Tuning a minibinder against a DUF503 domain-containing protein

The chemical problem at this site on a DUF503 domain-containing protein from Pseudomonadota was to cover leucine, alanine and proline side chains while accommodating the charged groups and exposed backbone around them. All structures and binding effects described here were computed, and only experiments could confirm them.

Target sequence: MPFSRIDNLPEGTLDADVWVAVVSLHLPEAQSLKGRRALVHPIVERAAKAGFAAADLSKGDRWQRAELAFAAVGRPGSGLKDRLSLFVDDLSRDPRLALLDVALEER

Starting 82-residue binder: SRLRFEKMIFNVVRAVAYSKGVDMSDDDISKVAQLLADIFVEDGISGVDEVVEIIDGYTPDELRSLVREAIEEGYEVDPELI

Computed backbone of the complex, before any changes:
């Protein structure tokens, strides 16, 4: 956003880091849209409890595939990237989920 | 990277085995993931969707046979996959 035209503050004083993780999951036991929702909903709830925003980006006709986004905001140097990365890695502890890919980007 | 590819295969094998009621230890899954990675690379298979489709198609007996084959071929447990 090109709206930071006022440099009244010291560099970094009001800075925030924003990180986004986009993950792809294979869900072999999902056999319907309802089945996918039942697997995804607890993940979204866990993200919220961990302090992350979550969005289900999944396409409607691939019930065994979930595409999820997680976002975090925090102070520079607060370990935000690492906390988000650990949350995503912990998804692999559920044997019903196969983590296929992770894209982790600072925004 | 090869490790990232093996890890994705590990994750898919574990989830597919679970969904089909096949009891596979993480140690055995790590061996199978390495075997499958070698097969897929040799066959020019690197796409996530194709890997998932192939592994989804294994029967319980085929999954058990993959464990046996990975052991016979000498694949060792890889803790980095687990």
């Amino acid at each position: 956003m090109p709206f930071s035209r006022i440099d009244n503050l010291p560099e970094g004083t009001l800075d925030a880091d924003v990180w986004v993780a986009v993950v792809s999951l294979h869900l072999p036991e999902a056999q319907s849209l309802k089945g996918r929702r039942a697997l995804v909903h607890p993940i979204v709830e866990r993200a919220a409890k961990a302090g992350f925003a979550a969005a289900d980006l999944s396409k409607g006709d691939r019930w065994q595939r979930a595409e999820l986004a997680f976002a975090a905001v925090g102070r520079p140097g607060s370990g935000l990237k690492d906390r988000l990365s650990l949350f995503v890695d912990d998804l692999s502890r559920d044997p019903r989920l196969a983590l296929l890919d992770v894209a982790l980007e600072e925004r | 990277s090869r490790l990232r590819f093996e890890k994705m295969i590990f994750n898919v094998v574990r989830a597919v085995a679970y969904s089909k009621g096949v009891d596979m230890s993480d140690d055995d899954i790590s061996k199978v993931a390495q075997l499958l990675a070698d097969i897929f690379v040799e066959d020019g298979i690197s796409g996530v969707d194709e890997v998932v489709e192939i592994i989804d198609g294994y029967t319980p007996d085929e999954l058990r046979s993959l464990v046996r084959e990975a052991i016979e071929e000498g694949y060792e447990v890889d803790p980095e996959l687990i």

The binder's first helix lay across the target's Pro28 loop and the stretch from Ser92 to Leu100. Its third helix met target His26, Arg62, Arg65 and Leu100.

Round 1 put glycine in place of Ala15, a first-helix binder residue resting on target Pro28 and Ala98. Set against the starting design, its predicted binding was inferior. Gly15 only grazed Pro28 and Pro95, and despite gains nearby, binder Val16 lost Pro28 and binder Asp56 lost His26. The methyl group had probably filled a small space and steadied the helix.

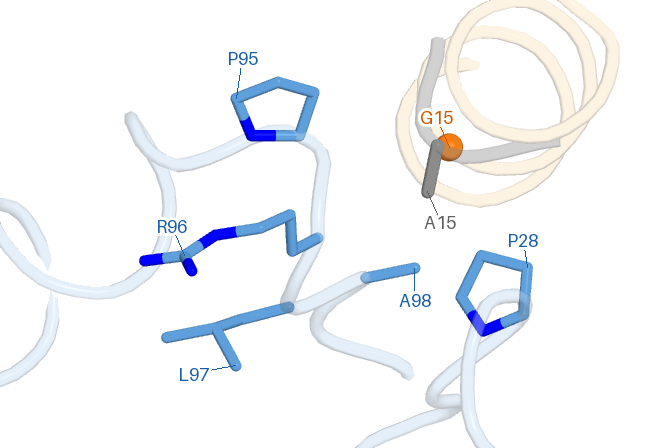
Glycine in place of Ala15 near target Pro28, Pro95 and Ala98, with the old side chain gray, the new residue orange and the target blue. Each close-up shows one of several predicted models, with close polar atoms joined by dashes; some don't hold up in repeat predictions, and the text doesn't count them.

Round 2 tried alanine in place of binder Ser19, which touched target Pro28 and Glu29 one helical turn further along. The takeaway was that modelled binding held steady, so serine stayed. Ala19 kept only Pro28, suggesting that the hydroxyl had contributed little.

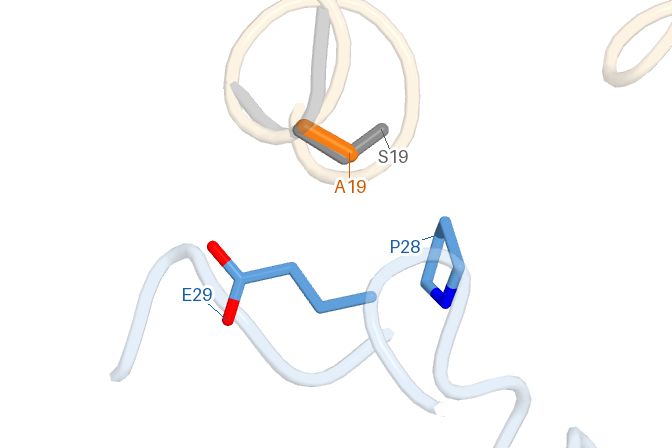
Alanine in place of Ser19, beside target Pro28 and Glu29.

Round 3 put valine in place of binder Ala15, over target Pro28 and Ala98. Judged against the running best, the predicted hold was looser. Val15 also reached Arg96 and Leu97, but binder Val16 lost Pro28. The branched side chain may have crowded the site, and valine also suits helices less well.

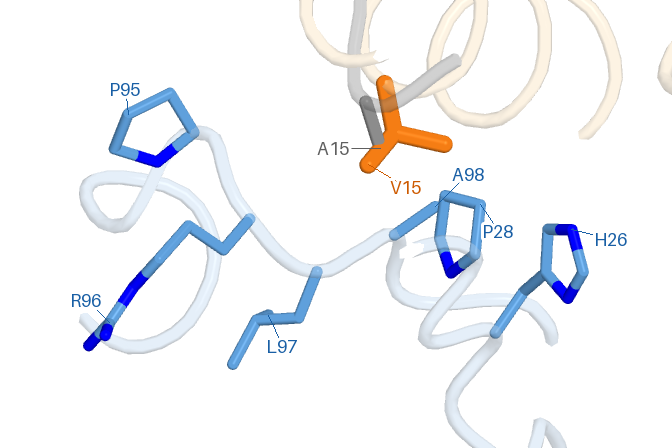
Valine in place of Ala15, with target His26, Pro28 and Pro95 through Ala98.

Round 4 tested isoleucine in place of Met8, which leaned on target Leu100 from the binder's first helix. The computed outcome was flat, and methionine remained. Ile8 merely brushed Leu100, so close packing here seemed dispensable.

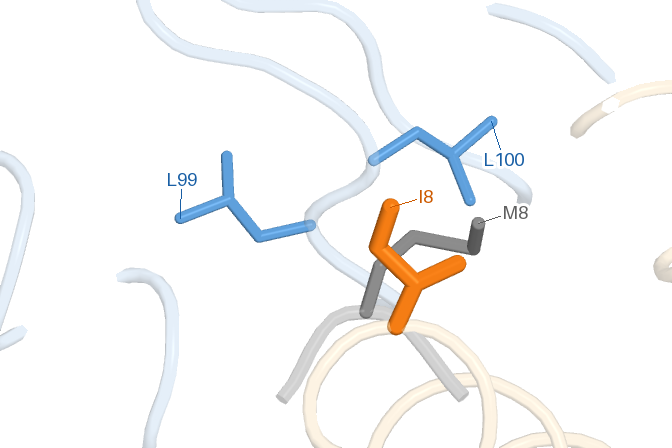
Isoleucine in place of Met8, near target Leu99 and Leu100.

Round 5 introduced aspartate in place of binder Ser19, next to target Pro28 and Glu29. The predicted effect was negligible, and the mutation was not kept. Asp19 touched both residues, bringing its negative charge near that of Glu29, while binder Val16 lost Pro28. Any repulsion was apparently mild or offset.

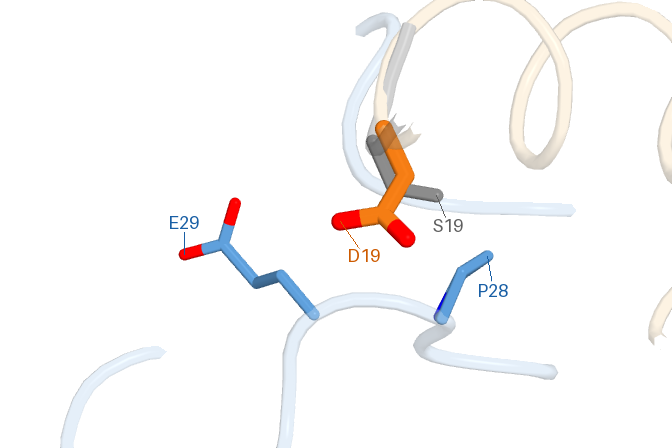
Aspartate in place of Ser19, beside target Pro28 and Glu29.

Round 6 put tyrosine in place of binder Ser19, again at target Pro28 and Glu29. Following this mutation, the binder was expected to bind more tightly, and it became the running best. Tyr19 kept both contacts and hydrogen-bonded to target Gln31, although binder Val16 lost Pro28. The ring probably covered the proline while carrying its hydroxyl to a partner beyond serine's reach.

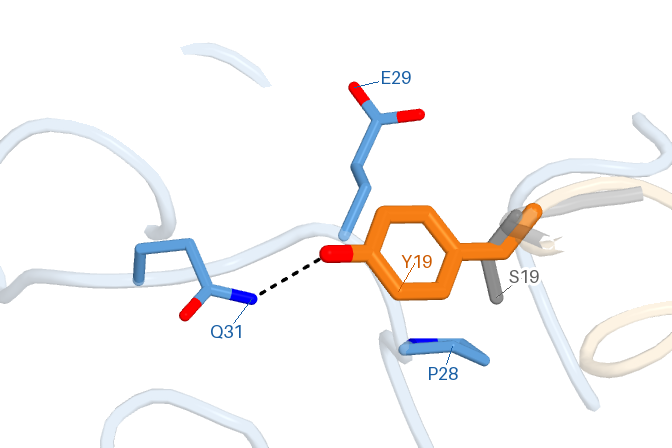
Tyrosine in place of Ser19, with target Pro28, Glu29 and Gln31.

Round 7 combined histidine in place of binder Tyr18, which lay against target Pro95 and Arg96, with alanine in place of Tyr19, the partner of target Gln31. Compared with the running best, modelled binding was inferior. Both positions kept their packing partners and binder Val16 regained Pro28, but the Gln31 hydrogen bond disappeared. That loss was a plausible cause, though neither mutation was isolated here.

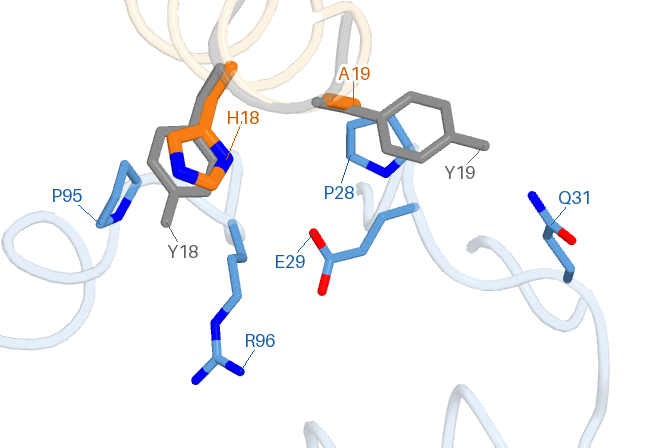
Histidine in place of Tyr18 and alanine in place of Tyr19, with target Pro28, Gln31, Pro95 and Arg96.

Round 8 again put histidine in place of binder Tyr18, at target Pro95 and Arg96. It added asparagine in place of Asp43 and serine in place of Gly57, on the binder's second and third helices, neither in steady contact with the target. Predicted binding improved, and all three were carried forward. His18 touched the same residues as tyrosine had, and the others stayed off the interface, so the contacts did not explain the gain.

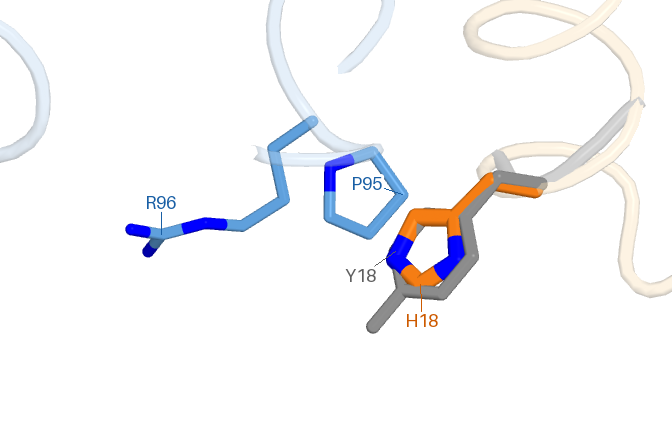
Histidine in place of Tyr18, against target Pro95 and Arg96.

Round 9 gave the binder isoleucine in place of Arg14, histidine in place of Tyr19 and glutamate in place of Asp49. Arg14 had hydrogen-bonded to the target's Ser92 backbone and Tyr19 to its Gln31, while third-helix Asp49 formed salt bridges with target Arg62 and Arg65. The predicted hold was far looser than that of the running best. The variant could not be placed reliably on the target. Disturbing several polar anchors together may have been too much, but the blame could not be divided.

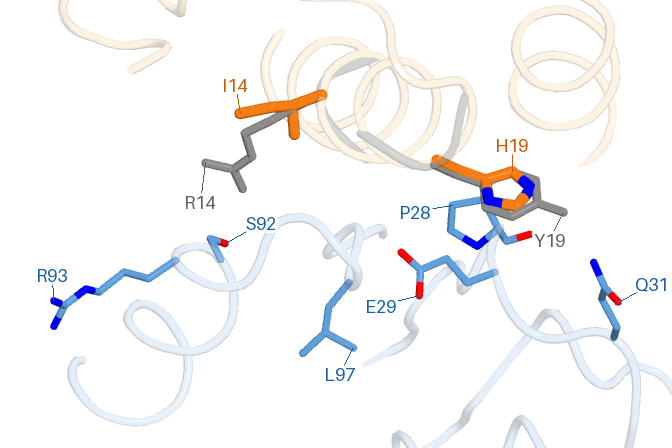
Isoleucine in place of Arg14 and histidine in place of Tyr19, with target Pro28, Gln31 and Ser92.

Round 10 restored tyrosine in place of binder His18, at target Pro95 and Arg96, and serine in place of binder Tyr19, at target Pro28, Glu29 and Gln31. It also put glutamate in place of Ile71, off the interface on the binder's fourth helix. The computed outcome was negative for binding. Tyr18 kept its partners and Glu71 found none, while Ser19 touched only Pro28, which again cast suspicion on removing Tyr19.

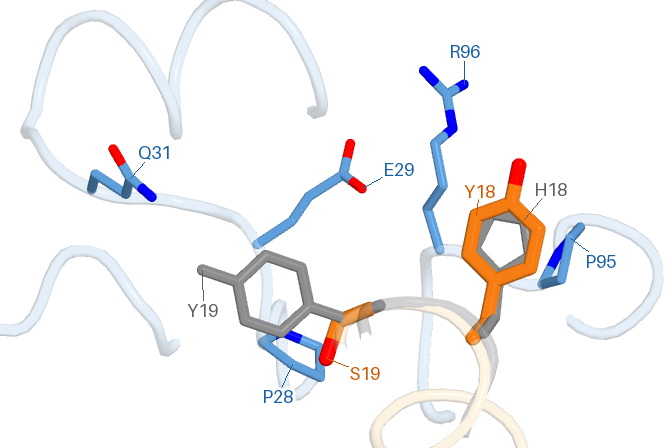
Tyrosine in place of His18 and serine in place of Tyr19, with target Pro28, Gln31, Pro95 and Arg96.

Round 11 put lysine in place of Glu6 and arginine in place of Glu50, on the binder's first and third helices. Neither glutamate had a consistent target partner. The predicted effect was favorable, and both mutations were kept. The new residues made no lasting contact either. The shift toward positive charge might have helped at a distance, but that was conjecture.

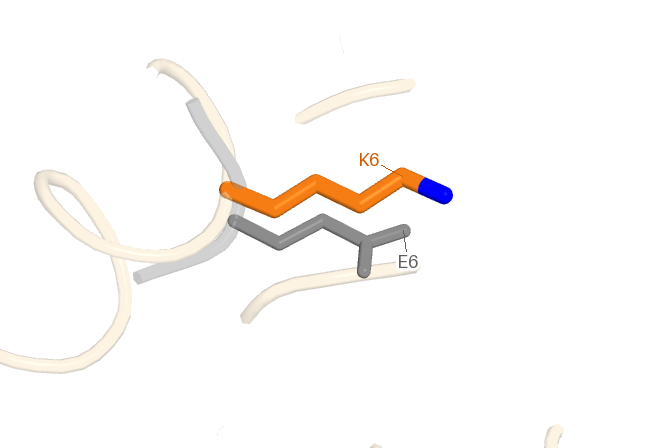
Lysine in place of Glu6, with no target residue close enough to draw.

Round 12 paired asparagine in place of binder Tyr19, at target Pro28, Glu29 and Gln31, with glutamate back in place of binder Arg50, off the interface. Following these mutations, the binder was expected to bind less tightly. Asn19 retained Pro28 and Glu29 but missed Gln31, presumably being too short. The charge reversal could also have contributed.

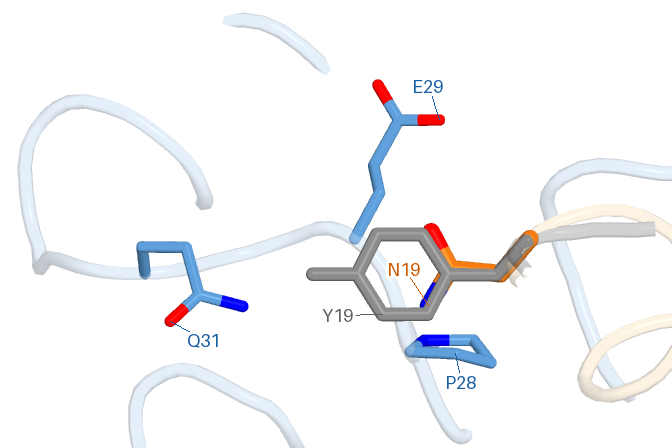
Asparagine in place of Tyr19, with target Pro28, Glu29 and Gln31.

Round 13 tried lysine in place of Ile39, a residue on the binder's second helix without a regular target contact. Set against the running best, its predicted binding was superior, and it was carried forward. Lys39 also stayed off the target, while binder Val12 recovered a contact with target Ala98 seen in the starting design. Any benefit was probably indirect, through charge or helix positioning.

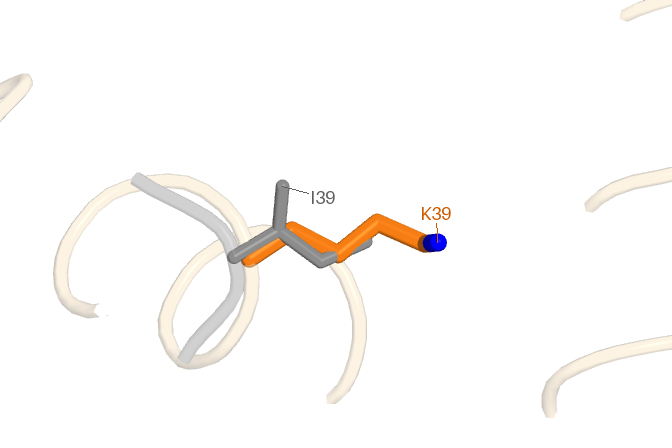
Lysine in place of Ile39, with no target residue near enough to show.

Round 14 put leucine in place of binder Ala15, on target Pro28 and Ala98. The takeaway was that modelled binding deteriorated sharply. Leu15 added target His26, Arg96 and Leu97, but binder Val12, His18 and Tyr19 lost Ala98, Arg96 and Glu29, respectively. The larger side chain seemed to make its own contacts by propping its neighbors away.

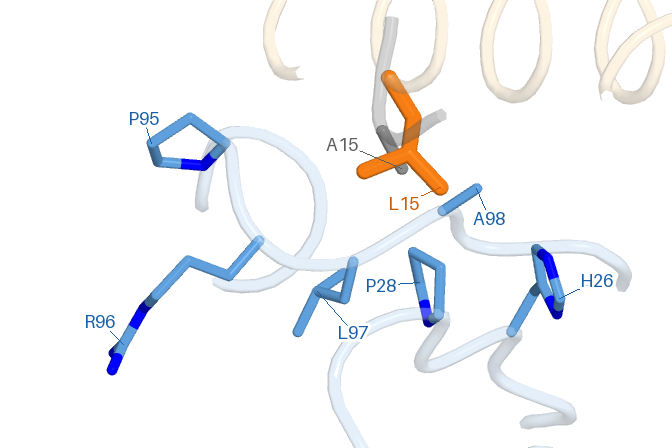
Leucine in place of Ala15, with target His26, Pro28 and Pro95 through Ala98.

Round 15 tested asparagine in place of binder Ala15, at the same Pro28 and Ala98 patch. Judged against the running best, the predicted hold was much looser. Asn15 added target Leu97 and a hydrogen bond to the Pro95 backbone, but binder Val12 lost Ala98 and Tyr19 lost its bond to Gln31. The new bond apparently could not repay the cost of squeezing an amide into a small, largely nonpolar space.

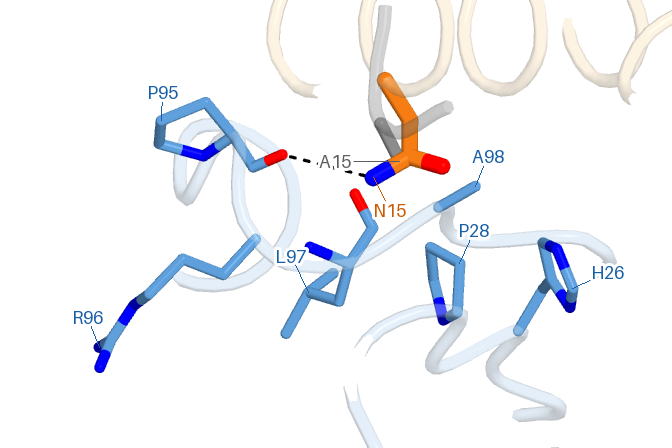
Asparagine in place of Ala15, near target Pro28, Pro95, Leu97 and Ala98.

Round 16 gave the binder valine in place of Asn11, methionine in place of Ala15 and phenylalanine in place of Val52. Asn11 had touched target Ala98 and hydrogen-bonded to the Leu99 backbone, Ala15 sat on Pro28 and Ala98, and third-helix Val52 met target His26 and Leu100. The computed outcome was strongly negative. No trustworthy bound arrangement emerged. Crowding at position 15 would fit the earlier rounds, but losing the amide of Asn11 or enlarging Val52 could also have mattered.

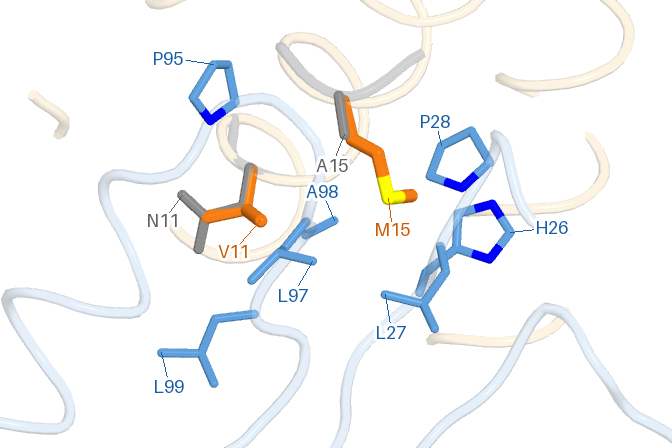
Valine in place of Asn11 and methionine in place of Ala15, laid onto the earlier design's pose near target Pro28, Ala98 and Leu99.

The best design overall came from round 13: SRLRFKKMIFNVVRAVAHYKGVDMSDDDISKVAQLLADKFVENGISGVDRVVEIIDSYTPDELRSLVREAIEEGYEVDPELI

It differed from the start by Lys6, His18, Tyr19, Lys39, Asn43, Arg50 and Ser57, and its predicted binding was far better. Its confidently modelled interface also included a salt bridge from binder Arg4 to target Asp101.

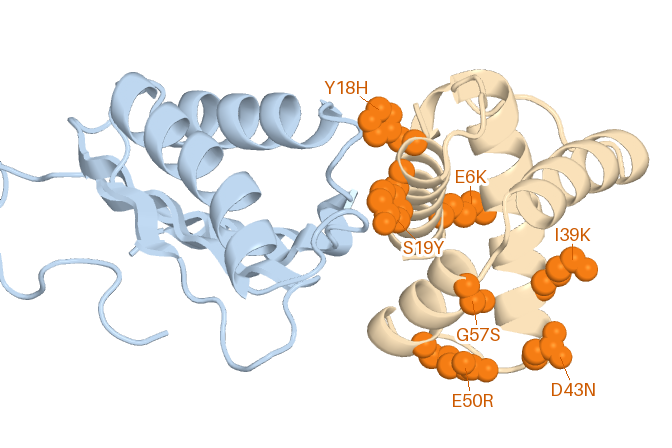
The final complex, with the target pale blue, the binder pale orange and the side chains that differ from the start as orange spheres.

Taken together, the predictions favored a small side chain at binder position 15 and a long aromatic one at position 19. Alanine fitted target Pro28 and Ala98 better than glycine or any larger residue tried, while tyrosine could both cover Pro28 and reach Gln31. Around them, the best design kept binder Asn11 and Arg14 for hydrogen bonds to target backbone, Asp49 for target Arg62 and Arg65, and Asp56 for target His26. Nonpolar binder residues Met8, Val12, Val48 and Val52 covered target Ala98 and Leu100, and a ring at position 18 lay on Pro95 and Arg96. Most of these supporting positions were never tested alone.

Away from the interface, the predictions tended to favor less negative charge, for reasons the contacts left open. They disfavored extra bulk at position 15, even when it added contacts, and every combination that removed Tyr19 or gave up a hydrogen bond to the target's backbone.